The target is KDG50_06495, a YcgL domain-containing protein from Gammaproteobacteria.

Target sequence: MKCWIYRSRPKPGLYVYLAEPEGFGAMPAELRGYVGSLELAMELELSPGRKLAREDIERVRENLADHGFHIQLPPRDDVHDDPTSPA

Starting nanobody: EVQLVESGGGLVQPGGSLRLSCAASGFLFLLYDMSWVRQAPGKGLEWIGRINIAGSINYNPSLKSLVTISRDNSKNTLYLQMNSLRAEDTATYYCAKHIGMGGYGEPPFAGIDYWGQGTTVTVSS

Backbone model:
Amino acid sequence: MKCWIYRSRPKPGLYVYLAEPEGFGAMPAELRGYVGSLELAMELELSPGRKLAREDIERVRENLADHGFHIQLPPRDDVHDDPTSPA
Amino acid sequence: EVQLVESGGGLVQPGGSLRLSCAASGFLFLLYDMSWVRQAPGKGLEWIGRINIAGSINYNPSLKSLVTISRDNSKNTLYLQMNSLRAEDTATYYCAKHIGMGGYGEPPFAGIDYWGQGTTVTVSS
């Protein structure tokens, strides 16, 4: 299974995995509005031997098959200076 | 801080219906899967269902015909509609937040990072 990984420009650390290139319509409208401008970061083959840095590959494959997208949020423990947090 | 506040519990007669609400704050609700879980007196936790950020719902098969989960992202609110209530549905009902978008095959409680205080439903004559 091949996927296209996009980086959210306004939301650092947020990544969108798509089952189709530029398949943004798979996302609910509210989510699409939240993630904002997306730029392609990589194309990736999700094979059994492939590992992802911060995501479970089986979870990603299931979401791509079921919904056409997967959202990777920053790890909660790693986001001390999250722009969305209060000062 | 993340807060989940359940409401709508109370005393209801057998065969009745009840809608529970969970008001969420302190996080961006639309980005997270949410679950309902219940605990009958003296029993363990029983998962009711999980609604993901795509809007799909995975129900406990034994409860699927009795419950409906929905969410309103504009109001940061999770709902549980229960119908045809029986005495065995007496429990404390909890709203739970997951750490992100999970897959269909994940264990029911996987990735829960916050729980509400619960709301008590008593089904009695």
């Amino acid at each position: 299974m091949k996927c296209w990984i996009y980086r959210s420009r306004p939301k650092p650390g947020l990544y969108v995995y798509l089952a189709e290139p530029e398949g943004f319509g798979a996302m609910p409208a509210e989510l699409r509005g939240y993630v904002g401008s997306l730029e392609l970061a990589m194309e990736l083959e999700l094979s059994p031997g492939r590992k992802l840095a911060r995501e479970d590959i089986e979870r990603v494959r299931e979401n791509l098959a079921d919904h056409g997208f997967h959202i990777q949020l920053p790890p909660r423990d790693d986001v001390h200076d999250d722009p969305t947090s209060p000062a | 801080e993340v807060q989940l506040v359940e409401s709508g519990g109370g005393l209801v007669q057998p065969g009745g219906s009840l809608r529970l609400s969970c008001a969420a704050s302190g996080f961006l609700f639309l980005l997270y899967d949410m679950s309902w879980v219940r605990q009958a007196p003296g029993k363990g936790l029983e998962w009711i269902g999980r609604i993901n950020i795509a809007g799909s719902i995975n129900y406990n098969p034994s409860l699927k015909s009795l419950v409906t989960i929905s969410r309103d992202n504009s109001k940061n609110t999770l709902y549980l509609q229960m119908n045809s209530l029986r005495a065995e549905d007496t429990a404390t009902y909890y709203c739970a937040k997951h750490i992100g978008m999970g897959g269909y095959g994940e264990p029911p409680f996987a990735g829960i990072d916050y729980w509400g205080q619960g709301t008590t439903v008593t089904v009695s004559s």

The target's site includes helical Glu30, Leu31 and Tyr34, a polar helical stretch from Arg59 to His67, strand residues Phe69 to Ile71, and Leu73 in a loop. All three of the nanobody's binding loops, CDR1 to CDR3, reach it. Numbering is sequential along each chain, with no antibody scheme. All structures and binding effects here are computed, and none is measured.

## Mutant 1

Are Tyr104 to Leu and Glu106 to Leu, together in CDR3, likely to strengthen binding?

Prediction: No, they probably weaken it, so the start remains the running best.

Leu104 gains contact with the target's Asp66 and His67, but Leu106 gives up a salt bridge to its Arg59. The binder's Gly105 also loses a backbone hydrogen bond to target Glu62. The polar losses may outweigh the new packing.

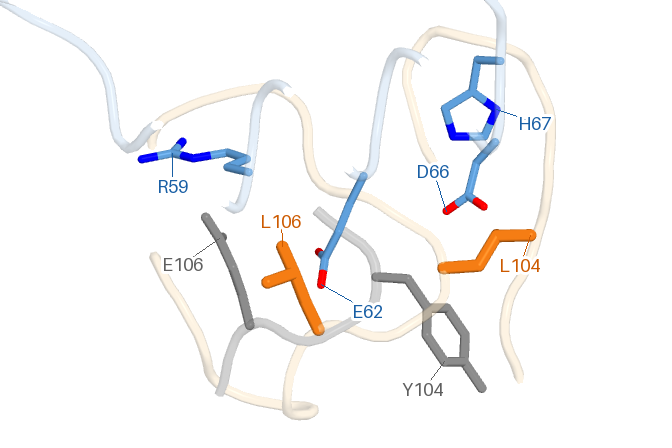
Tyr104 to Leu and Glu106 to Leu, old side chains gray and new orange, with target Arg59, Glu62, Asp66 and His67 in blue. The close-ups each come from a single predicted structure, whose polar contacts are dashed; the discussion ignores those that don't recur across predictions.

## Mutant 2

Give a verdict on Gly102 to Leu in CDR3: tighter, looser, or the same binding?

Prediction: Tighter. This becomes the running best.

Glycine only grazes the target's Arg59 and Asn63. Leucine rests against Arg59, and a backbone hydrogen bond forms with Asn63. Replacing flexible glycine may steady the loop while adding contact surface.

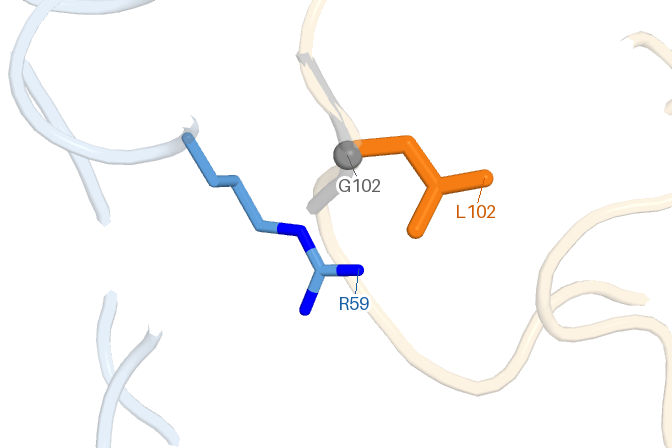
Gly102 to Leu beside target Arg59.

## Mutant 3

Could Leu102 to Asp weaken the interaction with the target?

Prediction: Yes, it likely weakens it greatly. Leu102 stays.

Leucine lies against target Arg59, so an acid might seem a natural partner, yet this mutant cannot be placed reliably on the target. Perhaps the position suits nonpolar contact with arginine's long stem better than a short, charged group.

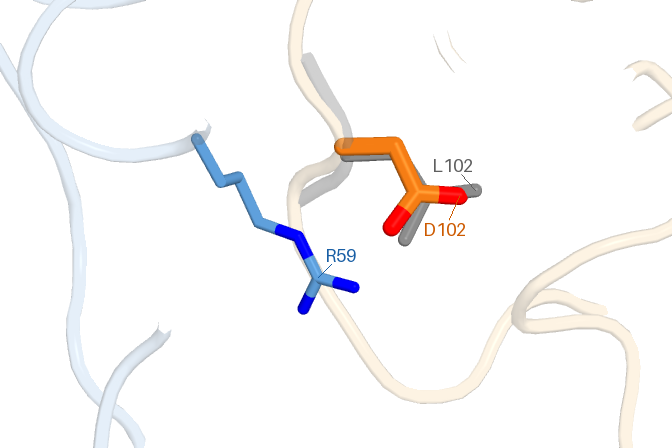
Leu102 to Asp beside target Arg59.

## Mutant 4

Are Leu28 to Thr in CDR1 and Ile53 to Val in CDR2 likely to strengthen binding?

Prediction: Yes, likely. Both edits join the running best.

Thr28 keeps leucine's contact with target Tyr34. Val53 still meets target Phe69 but no longer reaches Ile71, while the binder's Leu31 gains target Leu14. Smaller side chains may let the loops settle differently, though neither edit can be credited alone.

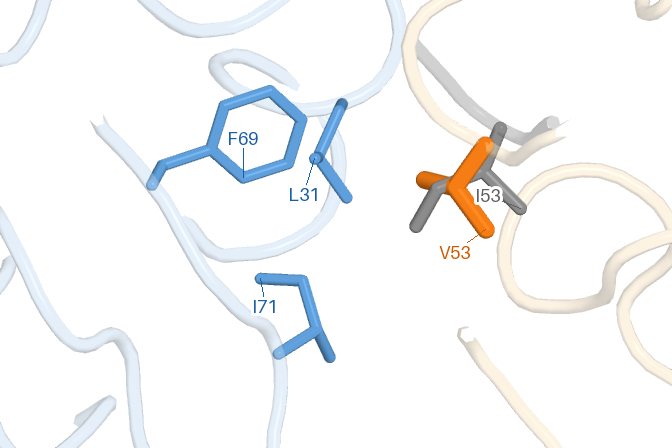
Ile53 to Val among target Leu31, Phe69 and Ile71.

## Mutant 5

What is your verdict on Glu106 to Tyr in CDR3: tighter, looser, or the same?

Prediction: Much looser. Glu106 stays.

Tyrosine leans on target Arg59 but cannot form glutamate's salt bridge, and binder Leu102 loses its hydrogen bond to target Asn63. Together with mutant 1, this suggests that the negative charge matters here.

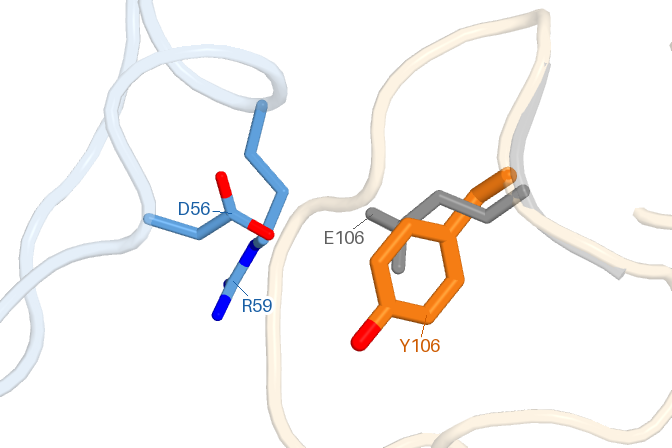
Glu106 to Tyr near target Asp56 and Arg59.

## Mutant 6

Could Leu30 to Tyr, in CDR1, weaken the interaction?

Prediction: Yes, probably by a wide margin. The edit is dropped.

The binder's Leu30 nestles against the target's Leu31 and Tyr34. With tyrosine, no dependable bound arrangement emerges; the larger, rigid ring may not fit against this helix.

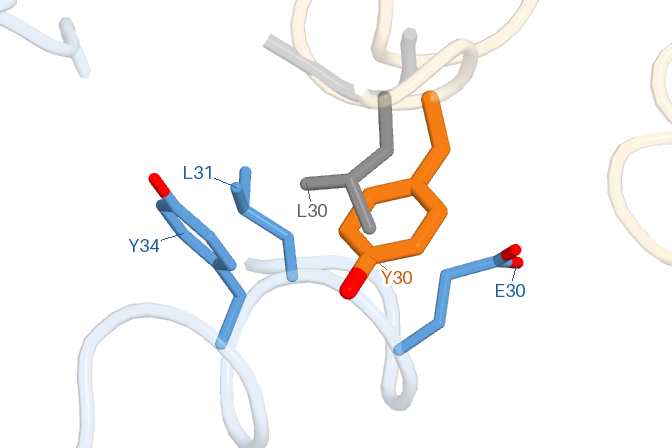
Leu30 to Tyr beside target Glu30, Leu31 and Tyr34.

## Mutant 7

Are Leu30 to Val in CDR1 and Gly103 to Glu in CDR3 likely to strengthen binding?

Prediction: No, they probably weaken it severely. Neither is kept.

The binder's placement becomes uncertain. Valine may fall short of the target's Leu31 and Tyr34, while glutamate puts a negative charge where glycine skims target Glu62. Either edit, or both, could be responsible.

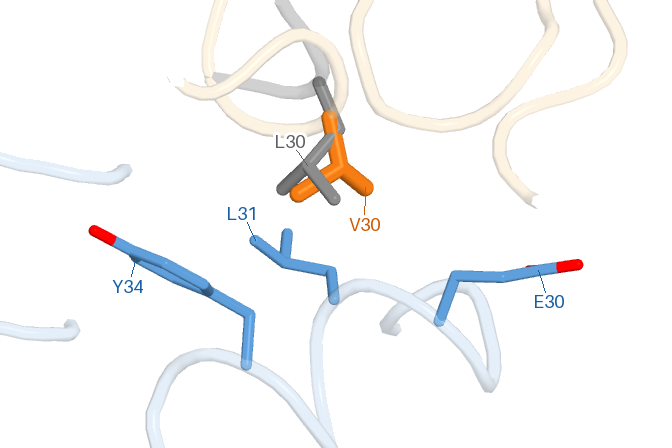
Leu30 to Val beside target Glu30, Leu31 and Tyr34.

## Mutant 8

Give a verdict on Leu30 to Lys: tighter, looser, or the same?

Prediction: Far looser. Leu30 stays.

Although target Glu30 offers an opposite charge nearby, the model finds no convincing complex. All the replacements so far suggest that the patch formed by target Leu31 and Tyr34 prefers leucine's shape and nonpolar character.

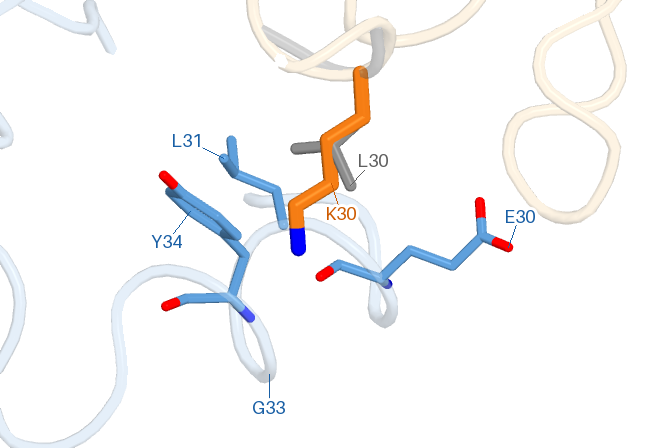
Leu30 to Lys, overlaid on the earlier design's pose, near target Glu30, Leu31 and Tyr34.

## Mutant 9

Could Ala54 to Val in CDR2, with Met101 to Val in CDR3, weaken the interaction?

Prediction: Yes, it likely weakens sharply. The running best is unchanged.

Ala54 sits against the target's His67 and Phe69, and Met101 spans those residues plus Asn63, His70 and Ile71. The mutant has no trustworthy docked position. Valine could be too bulky at 54, too short at 101, or both.

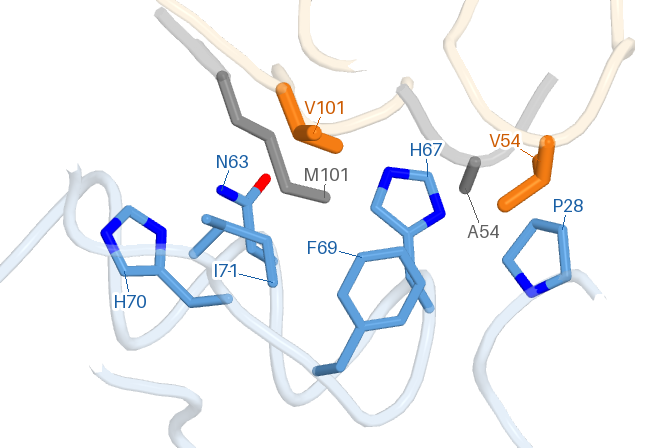
Ala54 to Val and Met101 to Val among target Asn63, His67, Phe69, His70 and Ile71.

## Mutant 10

Is Leu102 to Tyr, in CDR3, likely to strengthen binding?

Prediction: No, it probably weakens it. Leucine is retained.

Tyrosine still lies against target Arg59, but the backbone hydrogen bond to Asn63 disappears, and binder Met101 leaves target His67. Fresh packing elsewhere, including on target Ile71, apparently fails to compensate. The ring may displace the loop.

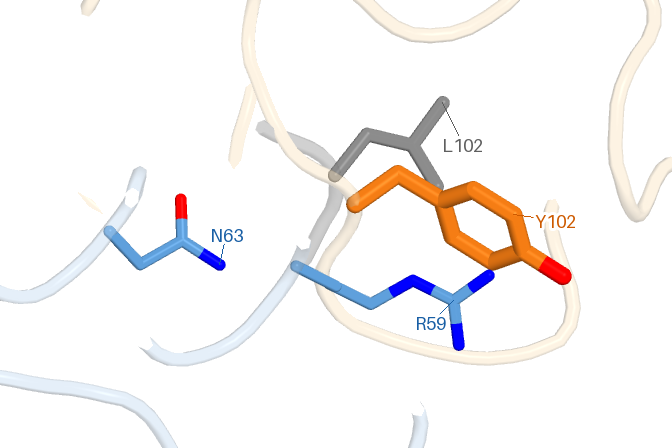
Leu102 to Tyr beside target Arg59 and Asn63.

## Mutant 11

Take Asn52 to Gln and Val53 to Lys, both in CDR2: tighter, looser, or the same binding?

Prediction: Much looser. Both are set aside.

Asn52 hydrogen-bonds to target His67, and Val53 touches target Phe69. The mutant's contacts are too uncertain to read. Glutamine may overshoot the hydrogen bond, and lysine may bring charge onto a nonpolar surface.

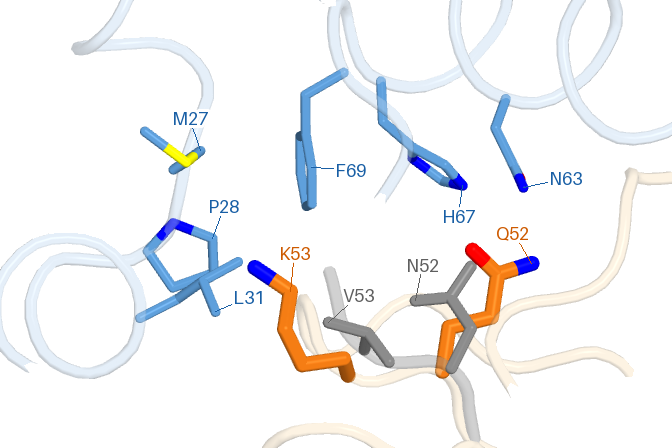
Asn52 to Gln and Val53 to Lys, overlaid on the earlier design's pose, near target Pro28, Leu31, His67 and Phe69.

## Mutant 12

Could Asn52 to Thr with Ala54 to Ile weaken the interaction?

Prediction: Yes, probably a great deal. Neither carries forward.

Thr52 loses the hydrogen bond to target His67. Ile54 keeps alanine's contacts and adds target Pro28, but binder Val53 leaves target Phe69, and CDR3 loses backbone hydrogen bonds at 102 and 104. Extra bulk, the missing His67 bond, or both may unseat the loops.

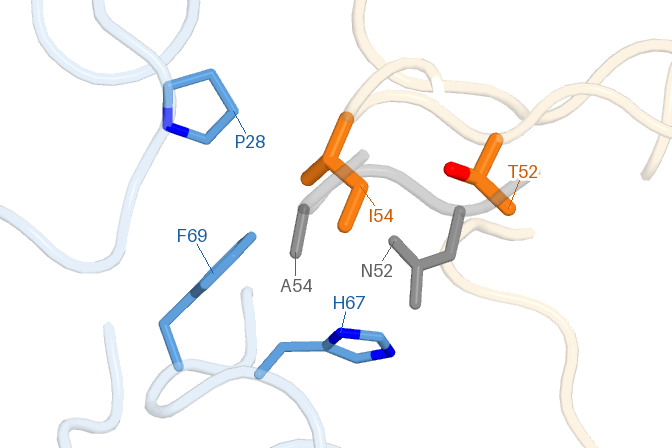
Asn52 to Thr and Ala54 to Ile beside target Pro28, His67 and Phe69.

## Mutant 13

Is Tyr104 to Arg, in CDR3, likely to strengthen binding?

Prediction: Yes, likely. Arg104 enters the running best.

Arginine preserves the backbone hydrogen bond to target Glu62, lies along Glu62 and Asp66, and forms a salt bridge with Asp66. A long, positive side chain seems well matched to this acidic face of the helix.

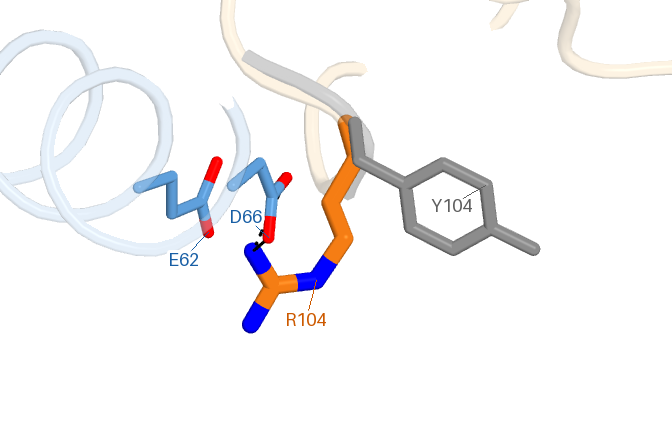
Tyr104 to Arg beside target Glu62 and Asp66.

## Mutant 14

Give a verdict on Leu102 to Trp: tighter, looser, or the same?

Prediction: Looser. Leu102 stays.

In the running best, Leu102's steady contact is now just its backbone hydrogen bond to target Asn63. Tryptophan trades that for packing against target Arg59, and binder Leu31 loses target Leu14. As with tyrosine, a ring seems to compromise the backbone's position.

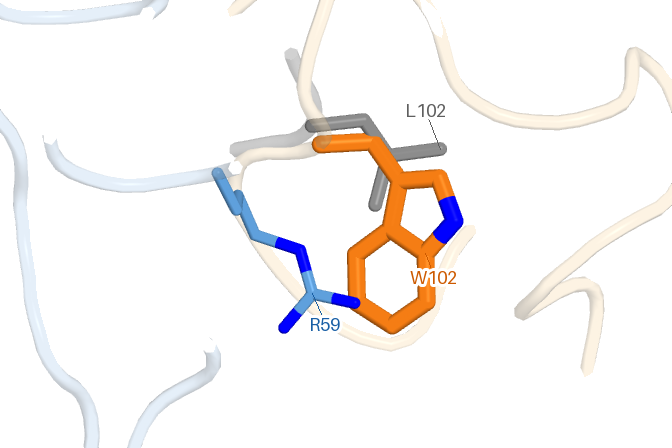
Leu102 to Trp beside target Arg59.

## Mutant 15

Could Met101 to Leu, in CDR3, weaken the interaction?

Prediction: Yes, it likely weakens it greatly. Methionine is kept.

Leucine still meets the target's Asn63, His67 and Phe69 but misses His70 and Ile71. Hydrogen bonds reshuffle along CDR3, and binder Asn52 loses its bond to target His67. Both side chains are hydrophobic and similar in volume, so methionine's unbranched reach probably makes the difference.

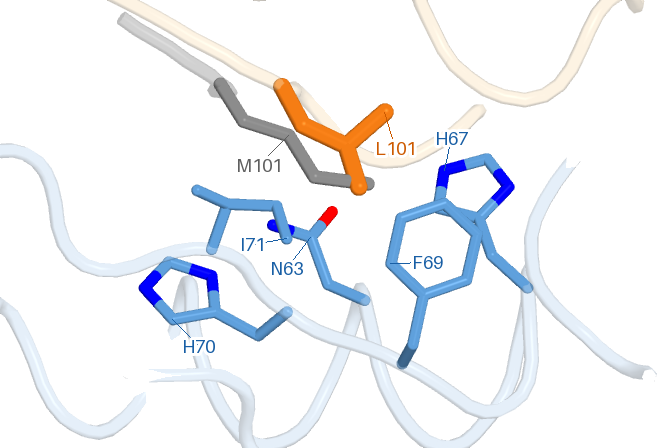
Met101 to Leu among target Asn63, His67, Phe69, His70 and Ile71.

## Mutant 16

Are Thr28 to Lys in CDR1 and Arg104 to Tyr in CDR3 likely to strengthen binding?

Prediction: No, they probably weaken it. The running best holds.

Lys28 maintains contact with target Tyr34, whereas Tyr104 forfeits the salt bridge to target Asp66 and the packing around it. Mutant 13 suggests this reversal is costly; lysine's own effect is unresolved.

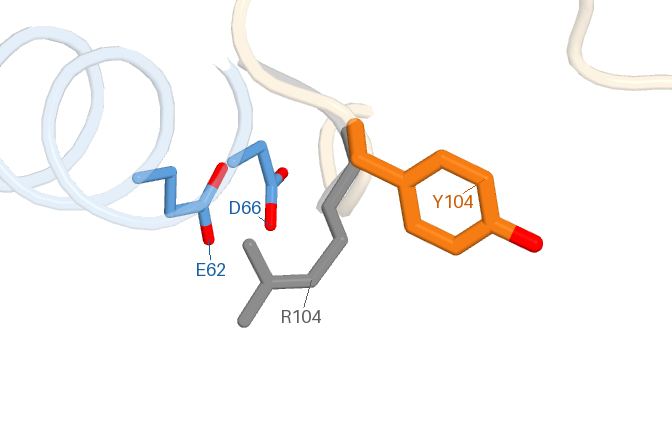
Arg104 to Tyr beside target Glu62 and Asp66.

## Mutant 17

What about Gly103 to Ala in CDR3: tighter, looser, or the same?

Prediction: About the same, so glycine stays.

Alanine presses on the target's Arg59 and Glu62, which glycine only brushes. Binder Arg104 swaps its backbone hydrogen bond to Glu62 for a salt bridge and loses its packing against target Asp66. The gains and losses may cancel.

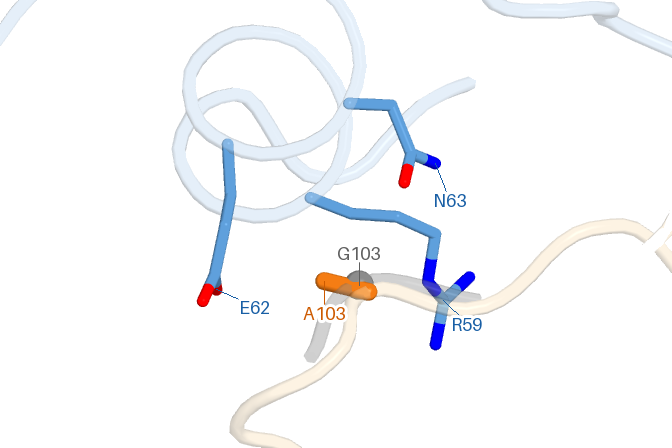
Gly103 to Ala near target Arg59, Glu62 and Asn63.

## Mutant 18

Could Ser56 to Thr, in CDR2, weaken the interaction?

Prediction: Unlikely; it should stay similar. Serine is retained.

Threonine, with its extra methyl group, rests on target His67, which serine scarcely reaches. The added contact brings no clear predicted benefit.

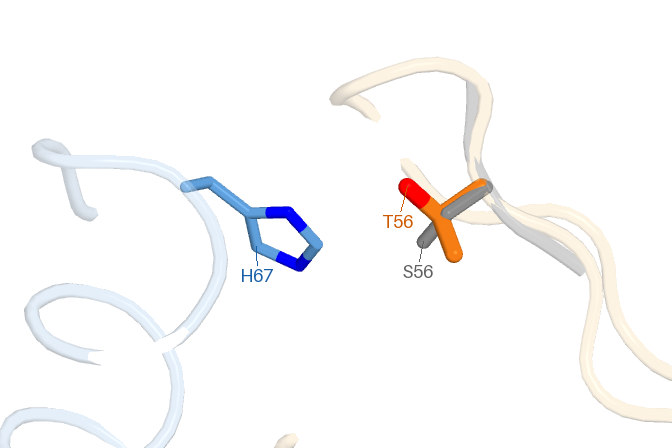
Ser56 to Thr beside target His67.

## What does this target want?

The overall best is mutant 13, which carries Leu28 to Thr, Ile53 to Val, Gly102 to Leu and Tyr104 to Arg. It is predicted to bind far better than the start, with a confidently modelled interface.

Final sequence: EVQLVESGGGLVQPGGSLRLSCAASGFTFLLYDMSWVRQAPGKGLEWIGRINVAGSINYNPSLKSLVTISRDNSKNTLYLQMNSLRAEDTATYYCAKHIGMLGRGEPPFAGIDYWGQGTTVTVSS

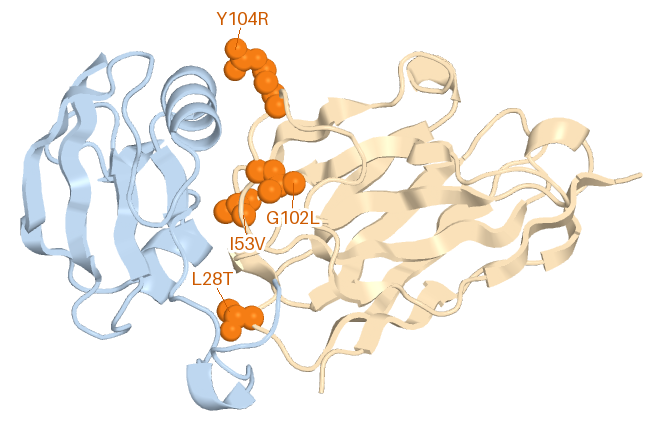
The whole final complex, target pale blue and binder pale orange, with side chains that differ from the start as orange spheres.

In CDR1, the predictions favor leucine at 30 against the target's Leu31 and Tyr34, with binder Leu31 and Tyr32 covering target Leu73. In CDR2 they favor compact residues: Asn52 bonding to target His67, and Val53 and Ala54 against target Phe69. The evidence for those three, as for Thr28, comes from paired edits. The binder's framework Asn73 adds a hydrogen bond to target Glu30.

In CDR3, they favor flexible Met101 reaching the target's strand, and aliphatic Leu102 with its backbone bonded to target Asn63. Charges are best matched, binder Arg104 to target Asp66 and binder Glu106 to target Arg59. Small changes at binder positions 56 and 103 appear neutral.

The predictions argue against tyrosine or lysine at binder position 30, branching at 101, an acid or aromatic ring at 102, and removing either salt bridge. Throughout, they tend to disfavor extra packing when it costs an existing hydrogen bond or charge pair.